Designing a minibinder against ribosomal protein uL6

The target was large ribosomal subunit protein uL6 from Alphaproteobacteria.

Target sequence: MSRIGKNPVALPSGVTAEIGADAFSAKGKLGQLFVPLHDEVDVAIEDNLVKVTPKTETKRARAMWGTMRARVQNAVTGVSEGFTINLEINGVGYRAAVEGKNLVLSLGFSHPVNYPIPEGITMKCEKPTSVSIHGADKQKVGQIAAEIRAFRPPEPFKGKGVKYESETILRKEGKKK

Starting binder sequence: QHHPPEYQLVISLRFGRRLVVAVFTIRTEEERRREVREALLEVMRRYGVSEAEIEVRERVRRLN

In silico complex, binder last:
């Protein structure tokens, strides 16, 4: 049947959660995040558990429940542990470094790409060919990673460019000799 | 050589139409009192409410 009430979100140590008029919020060592409330979904906190339930048994309410529960989980995880995306840079002369408040990338353009590091985001380059992006807001971390990858996406055949660490670059069958 | 007991402290602060819940791992009564006092003061400062307007509930559960 449904996941209604079966999978509450646990609040870990160091997290403060609030149910206000318009939003659920979580605060932890990595910051504070807000999740807007929806009229068809109830959010309640019992002890250290955040329960998200649909107000009705309609298919729409159950879909909104799943979305809301995921957002609450991501907020709680984000402010306590954070989210990290790792990027790899492939190609001769392609590299990245953190310089002051910017991520500076050399990706074969006539000029370096200068990406300002957004507030609440930490970036590290353990190697000139790797970029680690960390923050509390899962959606923001993902958006930033996608923007950086978009400067030079991987080539279909040689894989030169910026890719997610977990990404596999597939070669097309029938490539011309 | 012995690992002292740890407890989960859950502090619930209700005022007006709001509920604030803070969770901690504690080992001593002093830690419990400190976290409760700090949570209460934070709510008072952040929302401009007096202590009399806040219903405080504590739950303590042993973890090990």

All structures and effects described here came from computation, and none was measured in an experiment.

Step 1. Q8->Y/R18->Q/V23->I sharply decreased predicted affinity, and the starting design remained the parent sequence. Binder Q8, in the first strand, had rested against target N48. In the second strand, R18 had formed a salt bridge with target E18, while V23 had packed against target L11, P12, S13 and N48 and made backbone hydrogen bonds with G14 and V15. The variant could not be placed reliably. Lost charge pairing or crowding by larger side chains may have been responsible.

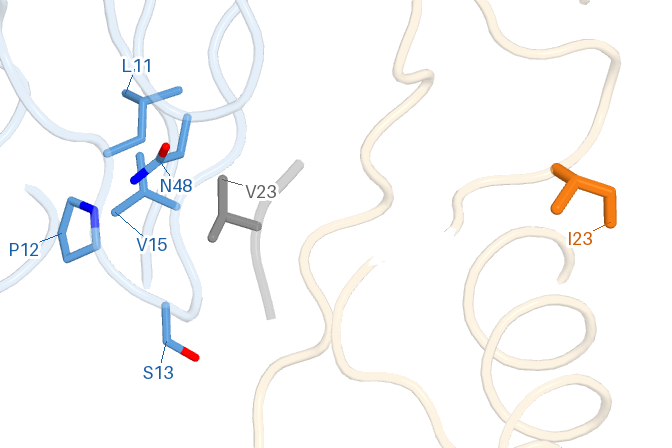
V23->I laid onto the earlier pose near target L11, P12, S13, V15 and N48, with the old side chain gray, the new one orange and target residues blue. Here and below, any dashes link polar atoms that lie close in one sampled model; the text follows the consensus of the predictions, so the two can differ.

Step 2. S50->P was predicted to improve binding and was carried forward. Neither residue at this binder loop position made steady contact with the target, and binder V23 even lost its packing against target N48. Proline restricts the backbone and may have stiffened the loop, but the contacts did not explain the gain.

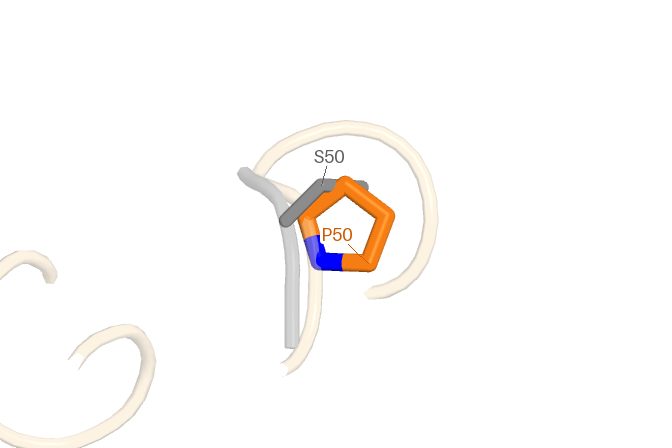
S50->P, with no target residue close enough to draw.

Step 3. H3->P/I11->V/R27->Q was expected to reduce affinity greatly and was discarded. Binder positions 3 and 27 lay in loops and position 11 in the first strand, all without steady target contacts before or after. The binder nevertheless shifted on the target, suggesting an indirect effect through its fold.

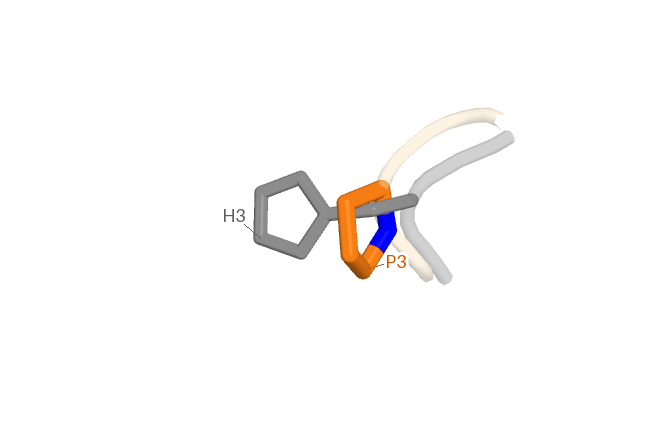
H3->P, with the old binder laid onto the new pose and no target residue close enough to draw.

Step 4. With A22->G/F24->Y/E35->L, predicted affinity increased, and all three edits entered the parent sequence. In the binder's second strand, A22 had packed against target T16, whereas glycine only grazed V15 and T16. F24 had brushed target S13, and tyrosine also brushed T16. Position 35, in the helix, made no steady contact. Binder V23 regained its packing against target N48, so the strand may have settled more favorably, although no single edit could be credited.

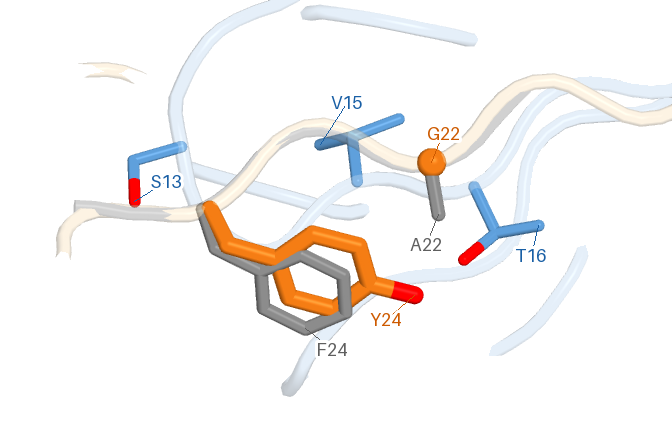
A22->G/F24->Y beside target S13, V15 and T16.

Step 5. V23->A/R59->N/R61->K was predicted to impair binding severely and was rejected. Alanine kept the backbone hydrogen bonds of binder V23, but packed only against target L11, losing P12, S13 and N48. In the binder's third strand, R59 had packed against target D47 and formed a salt bridge with it, while asparagine offered only a hydrogen bond. Lysine lost the faint contact of R61 with target N48. Backbone pairing apparently could not make up for these side-chain losses.

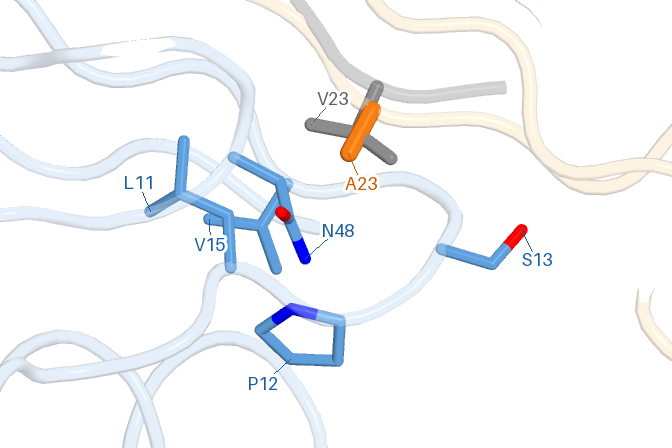
V23->A beside target L11, P12, S13, V15 and N48.

Step 6. Predicted affinity decreased with H3->P/V36->T/R45->A, so the parent sequence was kept. Binder position 3 in a loop and positions 36 and 45 in the helix had no steady target contacts in either design, leaving the loss unexplained.

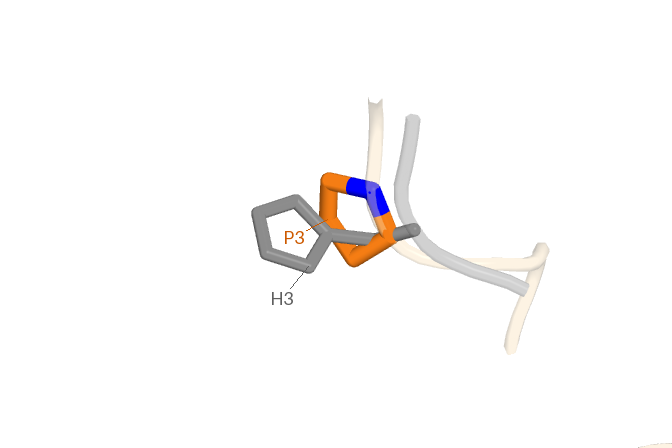
H3->P, with no target residue within drawing range.

Step 7. I11->V alone greatly decreased predicted affinity and was dropped. Neither side chain engaged the target steadily. Valine is one methylene group smaller, so it may have left a gap in the binder's own packing beneath its sheet. This edit could also have accounted for much of the loss in step 3.

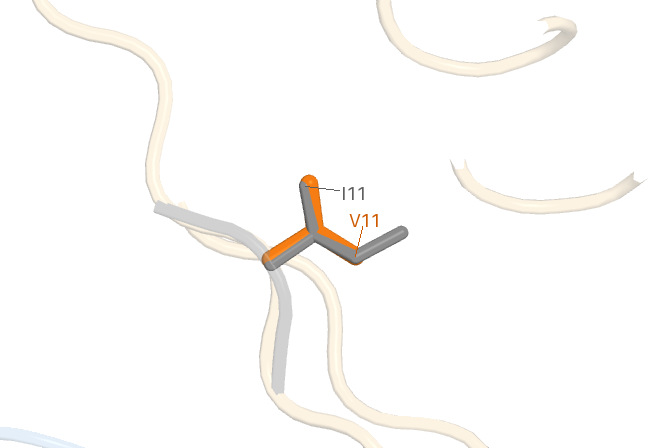
I11->V, with no target residue close enough to draw.

Step 8. R17->Y/V20->L/Y47->Q was expected to reduce affinity sharply and was not retained. Binder R17, in a loop, had only skimmed target I19. Binder V20 in the second strand had packed against target E18, and Y47 in the helix had hydrogen-bonded to the same glutamate. The variant had no dependable pose. Changing two partners of E18 at once was a plausible cause, since leucine favors strands less than valine and glutamine has a shorter reach than tyrosine.

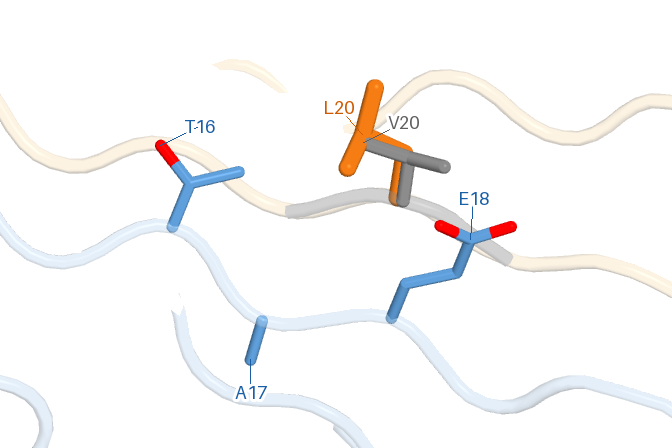
V20->L beside target T16, A17 and E18.

Step 9. L19->M/V21->L/T25->Y was predicted to impair binding heavily, and the parent sequence stayed. All three positions lay in the binder's second strand. L19 and V21 had made backbone hydrogen bonds with target I19 and A17, respectively. Both had packed against target I45, and V21 also against L11. T25 had hydrogen-bonded to target S13. No convincing complex was obtained, perhaps because longer side chains did not fit between closely paired strands.

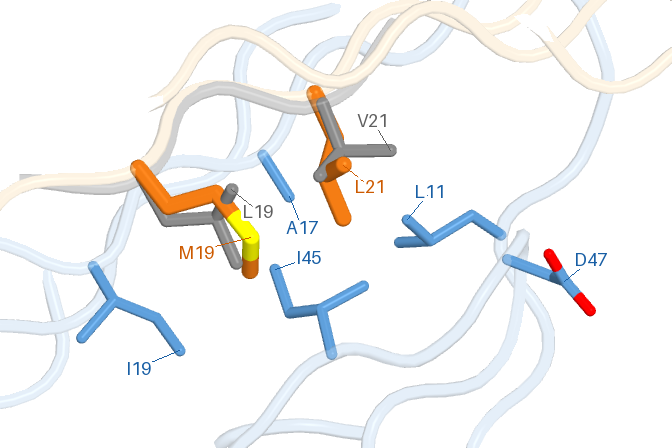
V21->L/L19->M laid onto the earlier pose near target L11, A17, I19, I45 and D47.

Step 10. R61->A decreased predicted affinity and was set aside. This arginine in the binder's third strand had made only marginal contact with target N48, and alanine made no steady contact. Such a small change hardly explained the result, although the long, charged side chain may also have supported the binder's sheet.

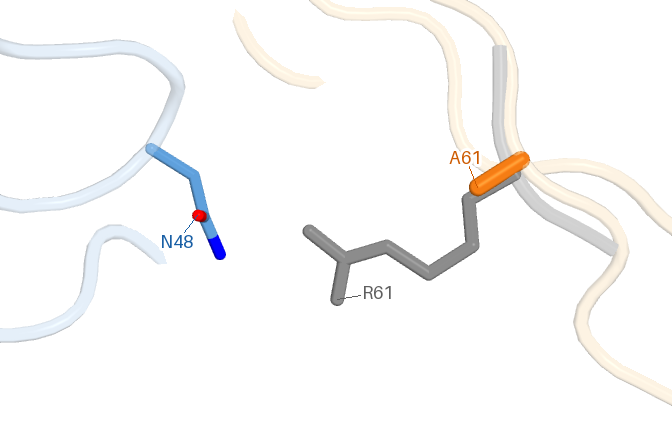
R61->A near target N48.

Step 11. Y24->G was expected to cause a large reduction in affinity and was rejected. Binder Y24 had only lightly touched target S13 and T16, yet without it the complex could not be modelled with confidence. Aromatic residues such as tyrosine and the original phenylalanine suit strands well. A second flexible glycine close to binder G22 may have loosened the strand that paired with the target.

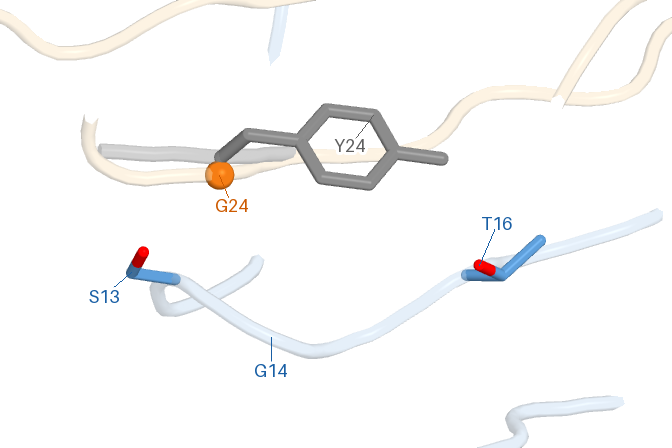
Y24->G beside target S13, G14 and T16.

Step 12. Q8->L/Y47->H/E55->L was predicted to impair binding and was not adopted. Binder Q8 had grazed target N48, and leucine grazed S13 as well. Position 55, in the third strand, made no steady contact. The clearest change was at binder position 47, where the shorter histidine lost the hydrogen bond to target E18, which may have contributed.

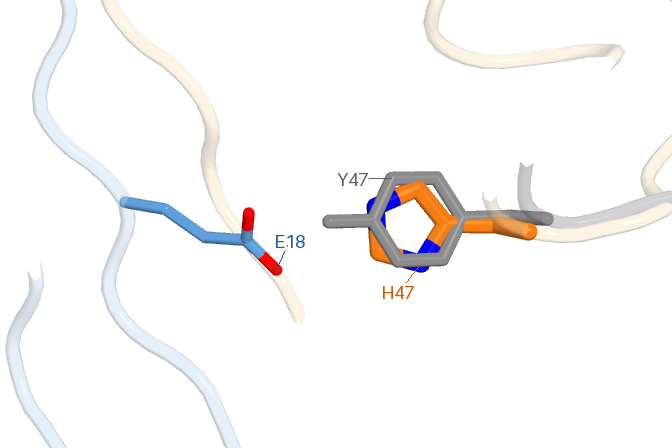
Y47->H beside target E18.

Step 13. Predicted affinity decreased steeply with L19->G/Y24->H/R46->E, which was discarded. Binder L19 had paired with the backbone of target I19 and packed against I45, and Y24 had brushed target S13 and T16. Binder R46, in the helix, had lain near the similarly charged target K27. No trustworthy pose emerged. Glutamate could in principle have relieved that repulsion, but any benefit may have been outweighed by glycine removing a hydrophobic side chain from the pairing strand.

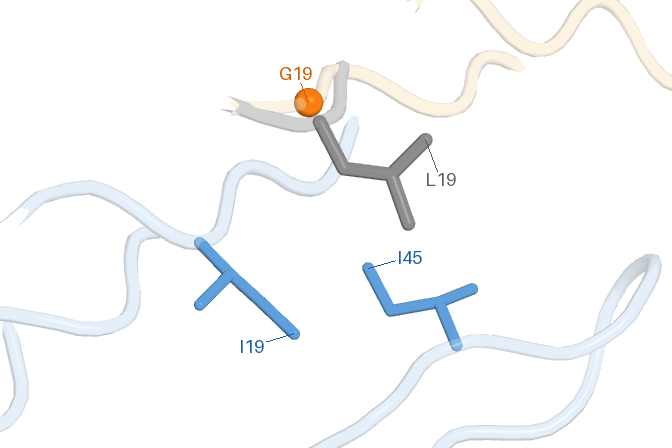
L19->G beside target I19 and I45.

Step 14. L19->V/V23->Q/Y47->H was expected to reduce affinity, leaving the parent sequence unchanged. Binder V19 kept its backbone pairing but packed against target I19 instead of I45. Binder Q23 kept its backbone bonds and most of its packing, but traded packing on target L11 for a hydrogen bond to that residue's backbone. Binder H47 this time retained the hydrogen bond to target E18. Reduced hydrophobic contact with L11 and I45 was therefore a likely explanation.

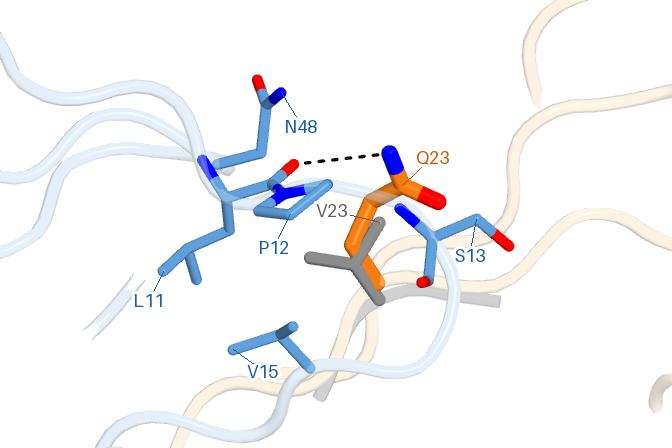
V23->Q beside target L11, P12, S13, V15 and N48.

Step 15. A52->S left predicted affinity essentially unchanged and was not carried forward. Neither small side chain in this binder loop made steady target contact, so the added hydroxyl apparently mattered little.

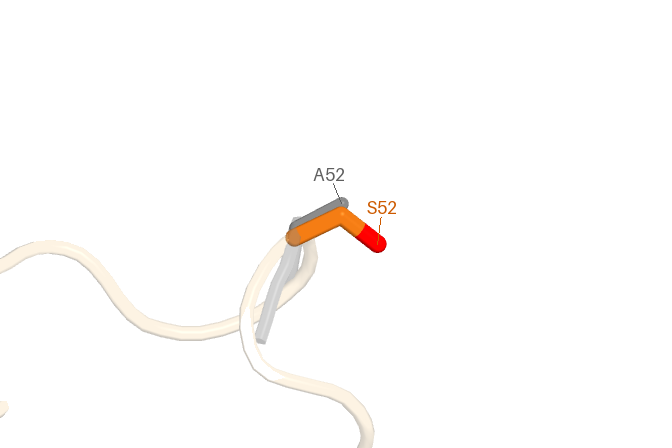
A52->S, with no target residue near enough to draw.

Step 16. V36->T/R46->K/E58->V was expected to enhance affinity and became the parent sequence. Binder R46 had sat near target K27, whereas lysine no longer did and instead lightly touched target E18. Positions 36 in the helix and 58 in the third strand made no steady contacts. Eased repulsion, or the preference of valine for strands, may have helped, but the edits were not tested separately.

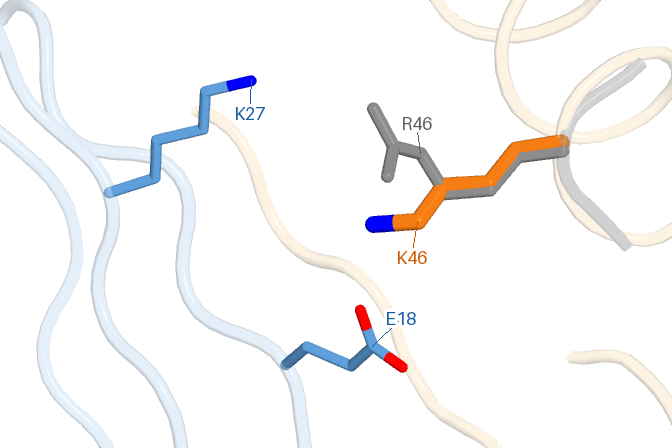
R46->K near target E18 and K27.

The design from step 16 was the best overall, with much higher predicted affinity than the start and a confidently modelled interface. It carried A22->G/F24->Y/E35->L/V36->T/R46->K/S50->P/E58->V.

Final binder sequence: QHHPPEYQLVISLRFGRRLVVGVYTIRTEEERRRLTREALLEVMRKYGVPEAEIEVRVRVRRLN

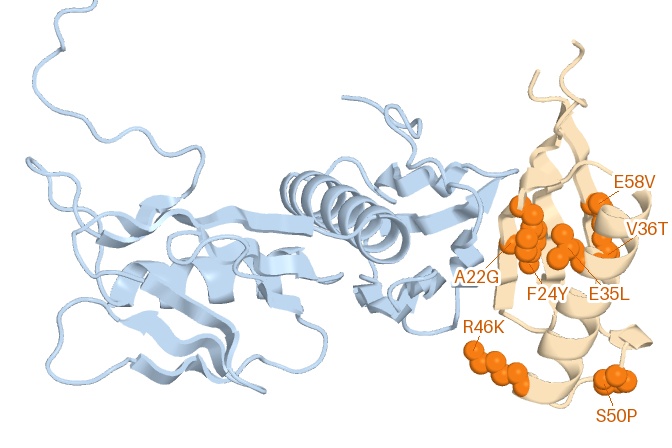
The final complex, with the target pale blue, the binder pale orange and side chains that differ from the start as orange spheres.

The predictions favored a binder strand paired along the backbone of target G14, V15, A17 and I19. Its hydrophobic side chains were L19 against target I45, V21 against L11 and I45, and V23 against L11, P12, S13 and N48. Variants with larger, smaller or polar replacements there all fared worse, though always with other edits present.

Around this strand, the favored design offered complementary charges and hydrogen bonds. Target E18 met the positive charge of binder R18, the hydroxyl of Y47 and the packing of V20. Target D47 met binder R59 and V10, target S13 met the small polar T25, and target N48 met Q8.

Single edits argued against shortening binder I11, placing glycine at 24 or trimming R61 to alanine, and in favor of proline at 50. All four positions had little or no target contact, so the predictions appeared to reward a well-supported fold as well as an intact pairing strand.